The site on this target, a putative nitrogen fixation-like protein from Magnetofaba australis, poses a mixed chemical problem. A binder must accommodate both a valine-rich strand and an adjacent helix where leucines alternate with acidic side chains.

Target sequence: MIFLTESRYTPQERKSMKVAITSQNRKSVTQHAGKCRNYWLYTVEAGVVVNKELLELPMGQAFHDWPHGQPHPIDGVDLYITASVGQGLRNRLAQNGTHVVITEQTDLELALEEGLASLAAE

Starting nanobody: QVQLQESGGGLVQAGGSLRLSCAASERNRRIKARGWFRQAPGREREFLAQINWRDGSTYYAESVKDRTTISRDNAKNTVYLEMNNLNADDTGIYFCAASYLSRTKYEDFWKYWGQGTQVTVSS

Backbone model:
């Protein structure tokens, strides 16, 4: 957050955007997102990719198995990237305001770049 | 597989300038950024500058932005780094790199790296 000392500015919103890529094998983009338990989570600040971390969910905690109406750990992401996703999960993500990208890329960073470019074009 | 080769390193007098070149062995349309890092002895690798290969826009590390220029020659598939007003702290190995991401300072997101070229600044 940046303040200018010469005027009364409301601080500009600085948004840390969160991006998830389904990656069950932790090395490439994964199909069947509702069955996936592992994600690479990326942090993007002011258009710059600044970090990544691995989110691993226990057996039985993929979206397909998740209790109806309960918060899921992935609900808070701004951008969701996967090779394929069922309509149920797609609808949930859309209702949460999450932008969904279906990619043919298997390389995680190519998929990430594709997804970020899709948001910039909006 | 893209190979990157730096040239133009060597001994430079303090107060002088360096100009480095980095040629890429082939075009790869998935590469979105070319850039430069450096590593002083005993220190972590430091981002210096990058250029977006599609539109030519540039992004610089704050510590060097006022004396550094990154540029490209698309026909030669070559990126350049110029740095002026050198001092002893600029001594180190300079690396060029290429990324699939349009903009990142985190070295883990740079896919291809040159072998590096030594720059030594003498007083």
């Amino acid at each position: 957050m940046i303040f200018l000392t010469e005027s009364r500015y409301t601080p500009q919103e600085r948004k840390s955007m969160k991006v998830a890529i389904t990656s069950q094998n932790r090395k490439s983009v994964t199909q069947h997102a509702g069955k996936c338990r592992n994600y690479w989570l990326y942090t993007v600040e002011a258009g710059v990719v600044v970090n990544k971390e691995l989110l691993e969910l226990p057996m039985g905690q993929a979206f397909h198995d998740w209790p109806h109406g309960q918060p899921h750990p992935i609900d808070g992401v701004d951008l969701y990237i996967t090779a394929s996703v069922g309509q149920g999960l797609r609808n949930r993500l859309a209702q949460n305001g999450t932008h969904v990208v279906i990619t043919e890329q298997t390389d995680l960073e190519l998929a990430l770049e594709e997804g970020l470019a899709s948001l910039a074009a909006e | 597989q893209v190979q990157l080769q730096e040239s133009g390193g060597g001994l430079v007098q303090a107060g002088g300038s360096l100009r480095l070149s980095c040629a890429a062995s082939e075009r790869n349309r998935r590469i979105k950024a070319r850039g430069w890092f450096r590593q002083a002895p005993g220190r972590e690798r430091e981002f210096l500058a990058q250029i977006n290969w599609r539109d030519g826009s540039t992004y610089y590390a704050e510590s060097v932005k006022d004396r550094t220029t990154i540029s490209r020659d698309n026909a030669k598939n070559t990126v350049y780094l110029e740095m002026n007003n050198l001092n002893a702290d600029d001594t180190g190995i300079y690396f060029c790199a290429a990324s699939y991401l349009s903009r990142t300072k985190y070295e883990d997101f740079w896919k291809y790296w040159g072998q590096g070229t030594q720059v030594t600044v003498s007083s």

All structures and binding effects described here are computed, not measured. Numbering is sequential along each chain, without an antibody scheme. The starting nanobody reaches the site mainly through CDR3, with help from CDR1. Each mutant carries one binder replacement and is compared with the parent, the best design up to that point.

## Mutant 1: T104I

What T104I does is reduce predicted binding. In CDR3, T104 rests against target V49 and hydrogen-bonds to its backbone, whereas the mutant cannot be placed reliably. Isoleucine keeps the branched shape but lacks the hydroxyl, which probably matters here.

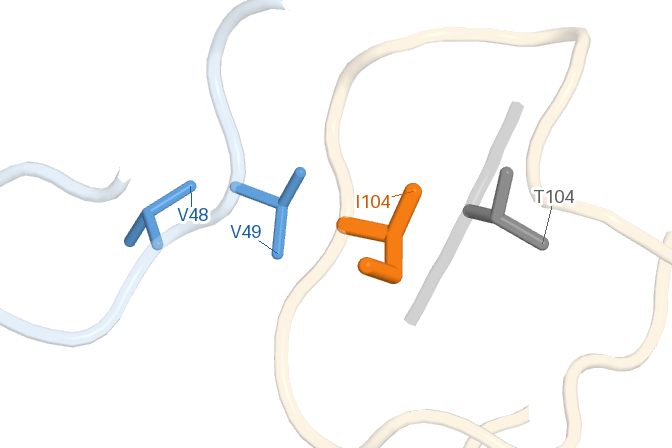
T104I beside target V48 and V49, with the old side chain gray, the new one orange and target residues blue. The close-ups each come from a single predicted structure, whose polar contacts are dashed; the discussion ignores those that don't recur across predictions.

## Mutant 2: R103Y

For R103Y, the interface is predicted to bind worse. R103 of CDR3 lies along target V48 and pairs backbone to backbone with V49. The mutant's position is uncertain. Tyrosine could make the same backbone bond, so the loss presumably reflects arginine's flexibility or charge.

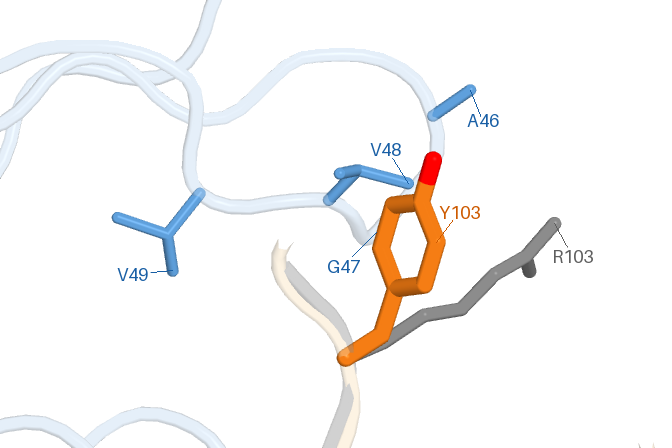
R103Y laid onto the earlier design's pose, with target A46, G47, V48 and V49.

## Mutant 3: F109H

After F109H, the binder is expected to hold the target more loosely than the parent does. F109 of CDR3 contacts target Y42, V49, N51, K52 and E109. Histidine yields no dependable binding geometry, perhaps because its polar ring suits this partly hydrophobic spot less well.

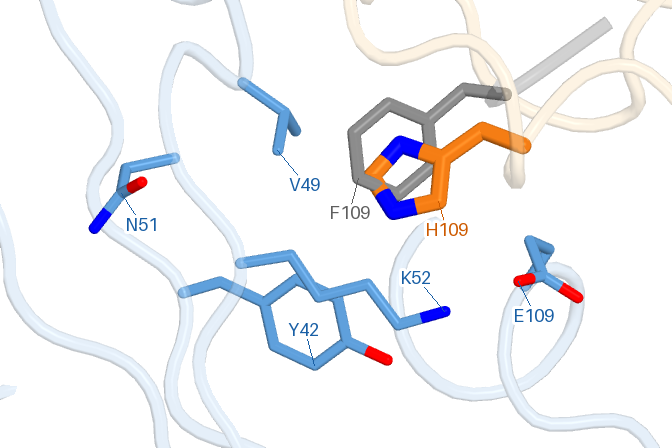
F109H with target Y42, V49, N51, K52 and E109.

## Mutant 4: F109A

The predicted change in binding for F109A is a large increase. Alanine gives up the ring's contacts and only grazes target E109. However, binder K105 gains a backbone-to-backbone hydrogen bond with target V49, and both K105 and Y106 now meet target V50. Removing the ring apparently lets CDR3 settle along the strand, something histidine may be too large to allow. This mutant becomes the parent.

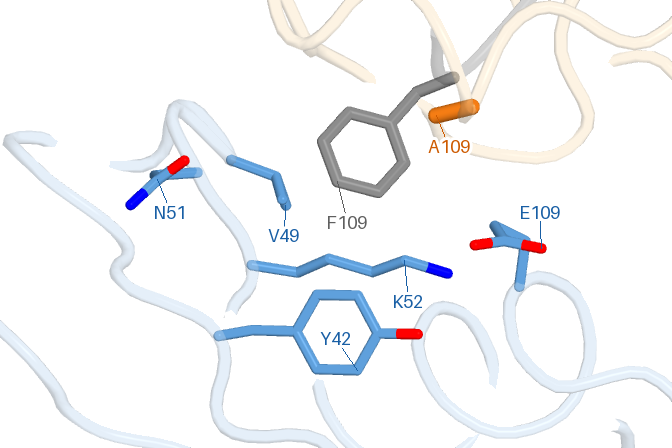
F109A with target Y42, V49, N51, K52 and E109.

## Mutant 5: Y59D

The Y59D binder is predicted to be comparable to the parent. Y59 of CDR2 leans on target V48, which aspartate scarcely reaches. Binder K105 shifts from target V50 to V48, and binder R103 gains a hydrogen bond to the backbone of target A46. These changes may offset one another, and the parent is retained.

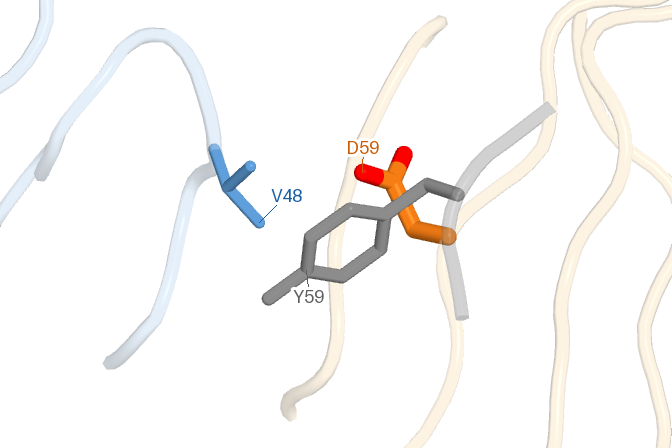
Y59D beside target V48.

## Mutant 6: R103E

Following R103E, modelled binding is much weaker. Arginine's contacts with target V48 and V49 give way to an unreliable placement. Glutamate is shorter and reverses the charge, plausibly a poor match for a site that already carries acidic residues.

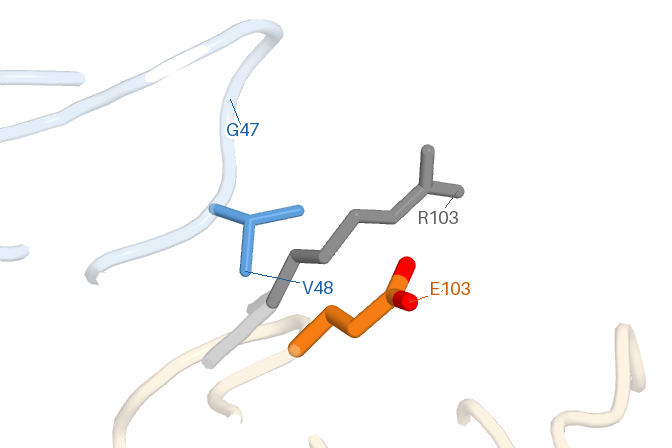
R103E beside target G47 and V48.

## Mutant 7: S102N

What S102N does is sharply reduce predicted binding. S102 of CDR3 hydrogen-bonds to target E113 through both backbone and side chain, while the mutant has no well-defined position. Asparagine can also donate hydrogen bonds, but its longer amide may not fit the same close arrangement.

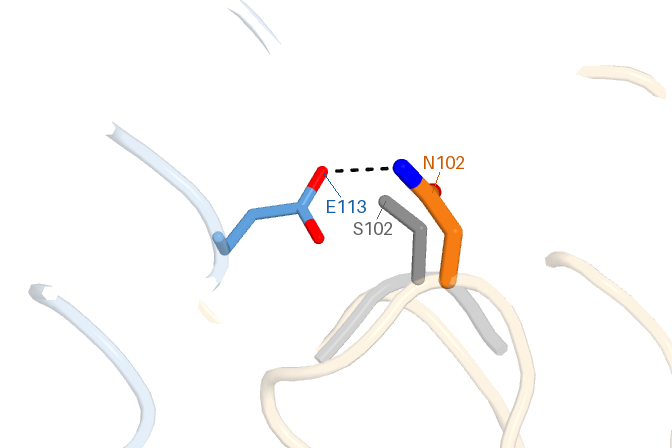
S102N beside target E113.

## Mutant 8: R30W

For R30W, the computed interface binds worse. At this CDR1 position, arginine and tryptophan both touch target L110, so the contacts do not explain the result. Losing a positive charge near the acidic helix is one possible cause.

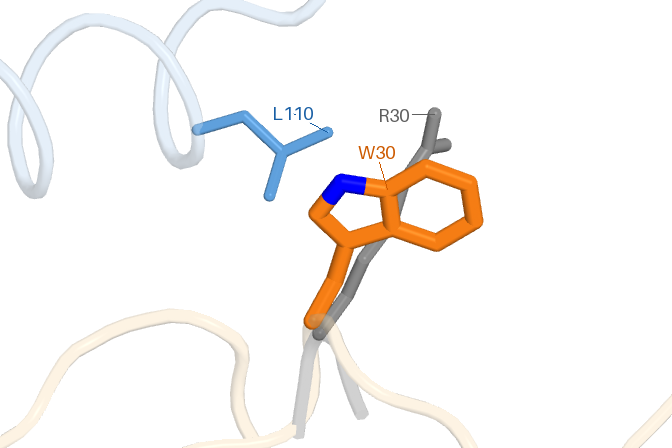
R30W beside target L110.

## Mutant 9: R103T

After R103T, the binder is expected to hold on far more loosely than the parent. Where arginine follows target V48 and V49, threonine leaves the complex uncertain. Aromatic, acidic and small polar replacements all fare worse, suggesting that this position needs arginine's combination of reach and positive charge.

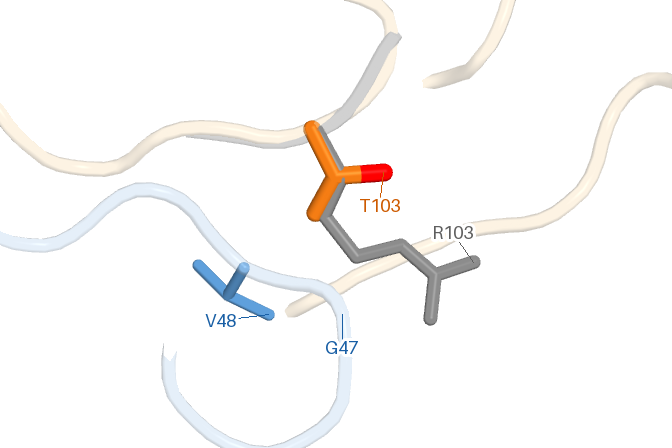
R103T beside target G47 and V48.

## Mutant 10: Y100K

The predicted change for Y100K is a decrease in binding. In the parent, Y100 of CDR3 sits against target D107 and L110. Lysine keeps those contacts, reaches target E109 and forms a salt bridge with D107, but binder K111 loses its own bridge to D107. The new charge thus seems only to displace an existing pairing, at the cost of an aromatic surface.

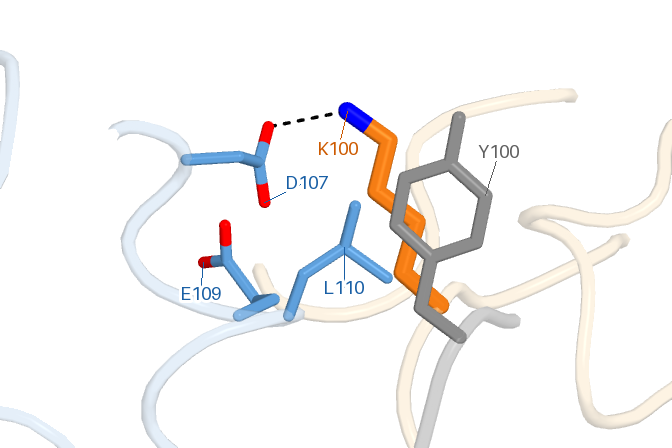
Y100K with target D107, E109 and L110.

## Mutant 11: T104R

The T104R binder is predicted to be far weaker than the parent. Threonine's contact and hydrogen bond with target V49 give way to an unresolved placement. Like isoleucine, arginine is larger and has no hydroxyl, consistent with a need for a compact hydrogen-bonding side chain.

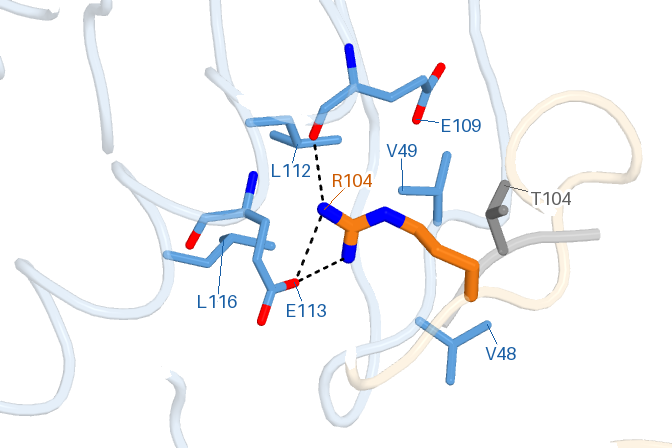
T104R with target V48, V49, E109, L112, E113 and L116.

## Mutant 12: K105T

Following K105T, modelled binding is stronger. This CDR3 residue keeps its backbone pairing with target V49 but loses its contact with V50, so no new contact accounts for the gain. Threonine favors extended backbone conformations and may steady the pairing. The replacement is carried forward.

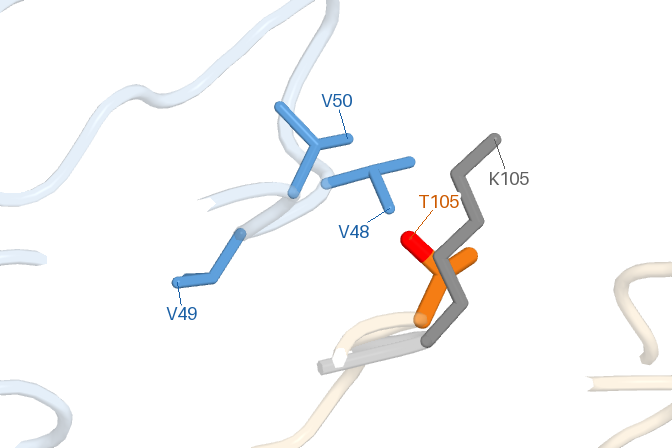
K105T with target V48, V49 and V50.

## Mutant 13: Y106H

What Y106H does is greatly boost predicted binding. In CDR3, Y106 contacts target Y42 and V49 through K52, and hydrogen-bonds to target E109. Histidine retains only V50, N51 and K52. Binder K32 also loses most of its contact with target E113, and binder K111 stops nestling against target E109, but the backbone of binder D108 gains a hydrogen bond to target K52. The smaller ring may let the loop follow the strand further. This mutant becomes the parent.

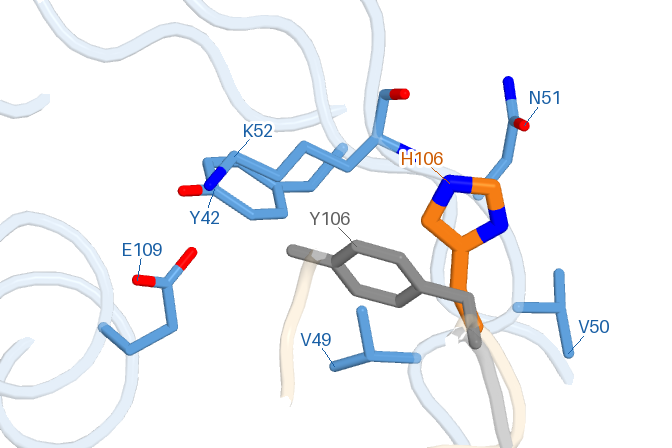
Y106H with target Y42, V49, V50, N51, K52 and E109.

## Mutant 14: A109Y

For A109Y, the interface is predicted to bind much worse. Binder A109 only brushes target E109, and with tyrosine no trustworthy arrangement emerges. As with phenylalanine and histidine, a ring here probably hinders the loop's approach to the strand.

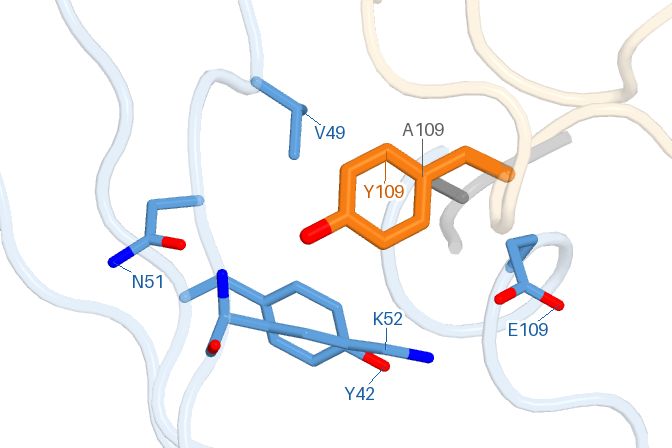
A109Y with target Y42, V49, N51, K52 and E109.

## Mutant 15: K32Y

After K32Y, the binder is expected to hold the target far more loosely than the parent does. K32 of CDR1 makes only marginal contact with target E113, whereas tyrosine lies against it. The added contact does not explain the loss, although lysine's charge may attract the glutamate from a distance.

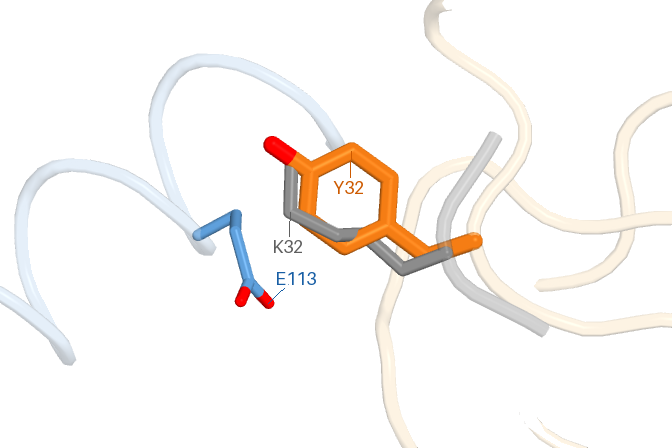
K32Y beside target E113.

## Mutant 16: L101F

The predicted change for L101F is a large decrease in binding. L101 of CDR3 fits among target V49, E109, L112 and E113, spanning strand and helix. The mutant cannot be positioned with confidence, which suggests that the rigid, larger ring overfills this space.

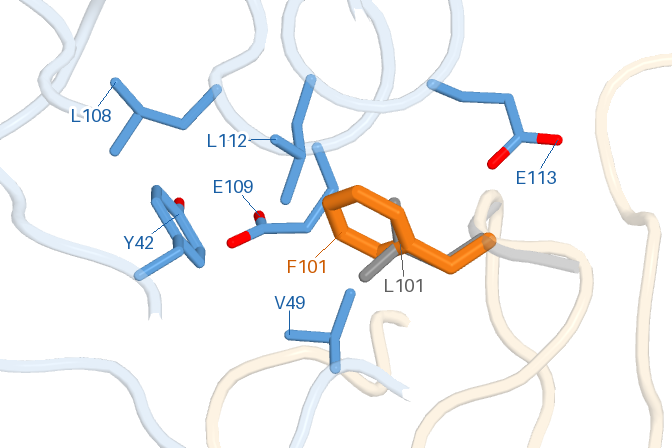
L101F laid onto the earlier design's pose, with target Y42, V49, L108, E109, L112 and E113.

## Final design and site preferences

The best design is F109A+K105T+Y106H. It is predicted to bind far better than the starting nanobody, with a confidently modelled interface.

Final sequence: QVQLQESGGGLVQAGGSLRLSCAASERNRRIKARGWFRQAPGREREFLAQINWRDGSTYYAESVKDRTTISRDNAKNTVYLEMNNLNADDTGIYFCAASYLSRTTHEDAWKYWGQGTQVTVSS

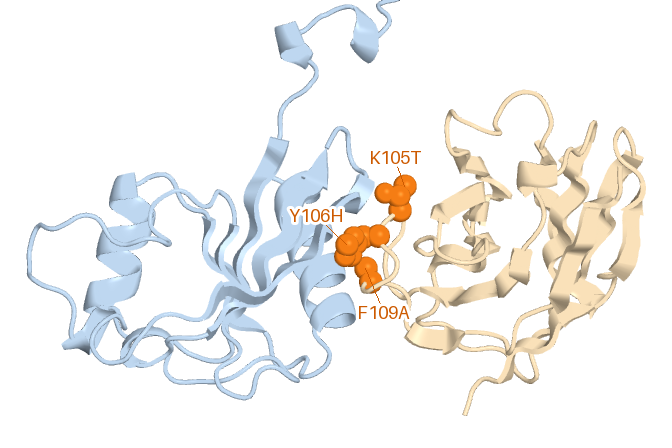
The final complex, with the target pale blue, the binder pale orange and side chains that differ from the start as orange spheres.

The predictions favor a CDR3 that runs along the target strand, with backbone hydrogen bonds from binder positions 103 and 105 to target V49, and from position 108 to target K52. On the binder, this stretch does best with long, positive arginine at 103, compact threonines at 104 and 105, histidine rather than tyrosine at 106, and a small alanine at 109.

Toward the helix, the predictions favor binder L101 beside target L112, a small hydroxyl at binder 102 for target E113, and aromatic Y100 against target L110. Binder K111 pairs with target D107 and E109, while R30 and K32 are better left basic than made aromatic. They disfavor added bulk at binder 101, 102 and 104, rings at 109, and a lysine at 100 that may compete for an existing salt bridge.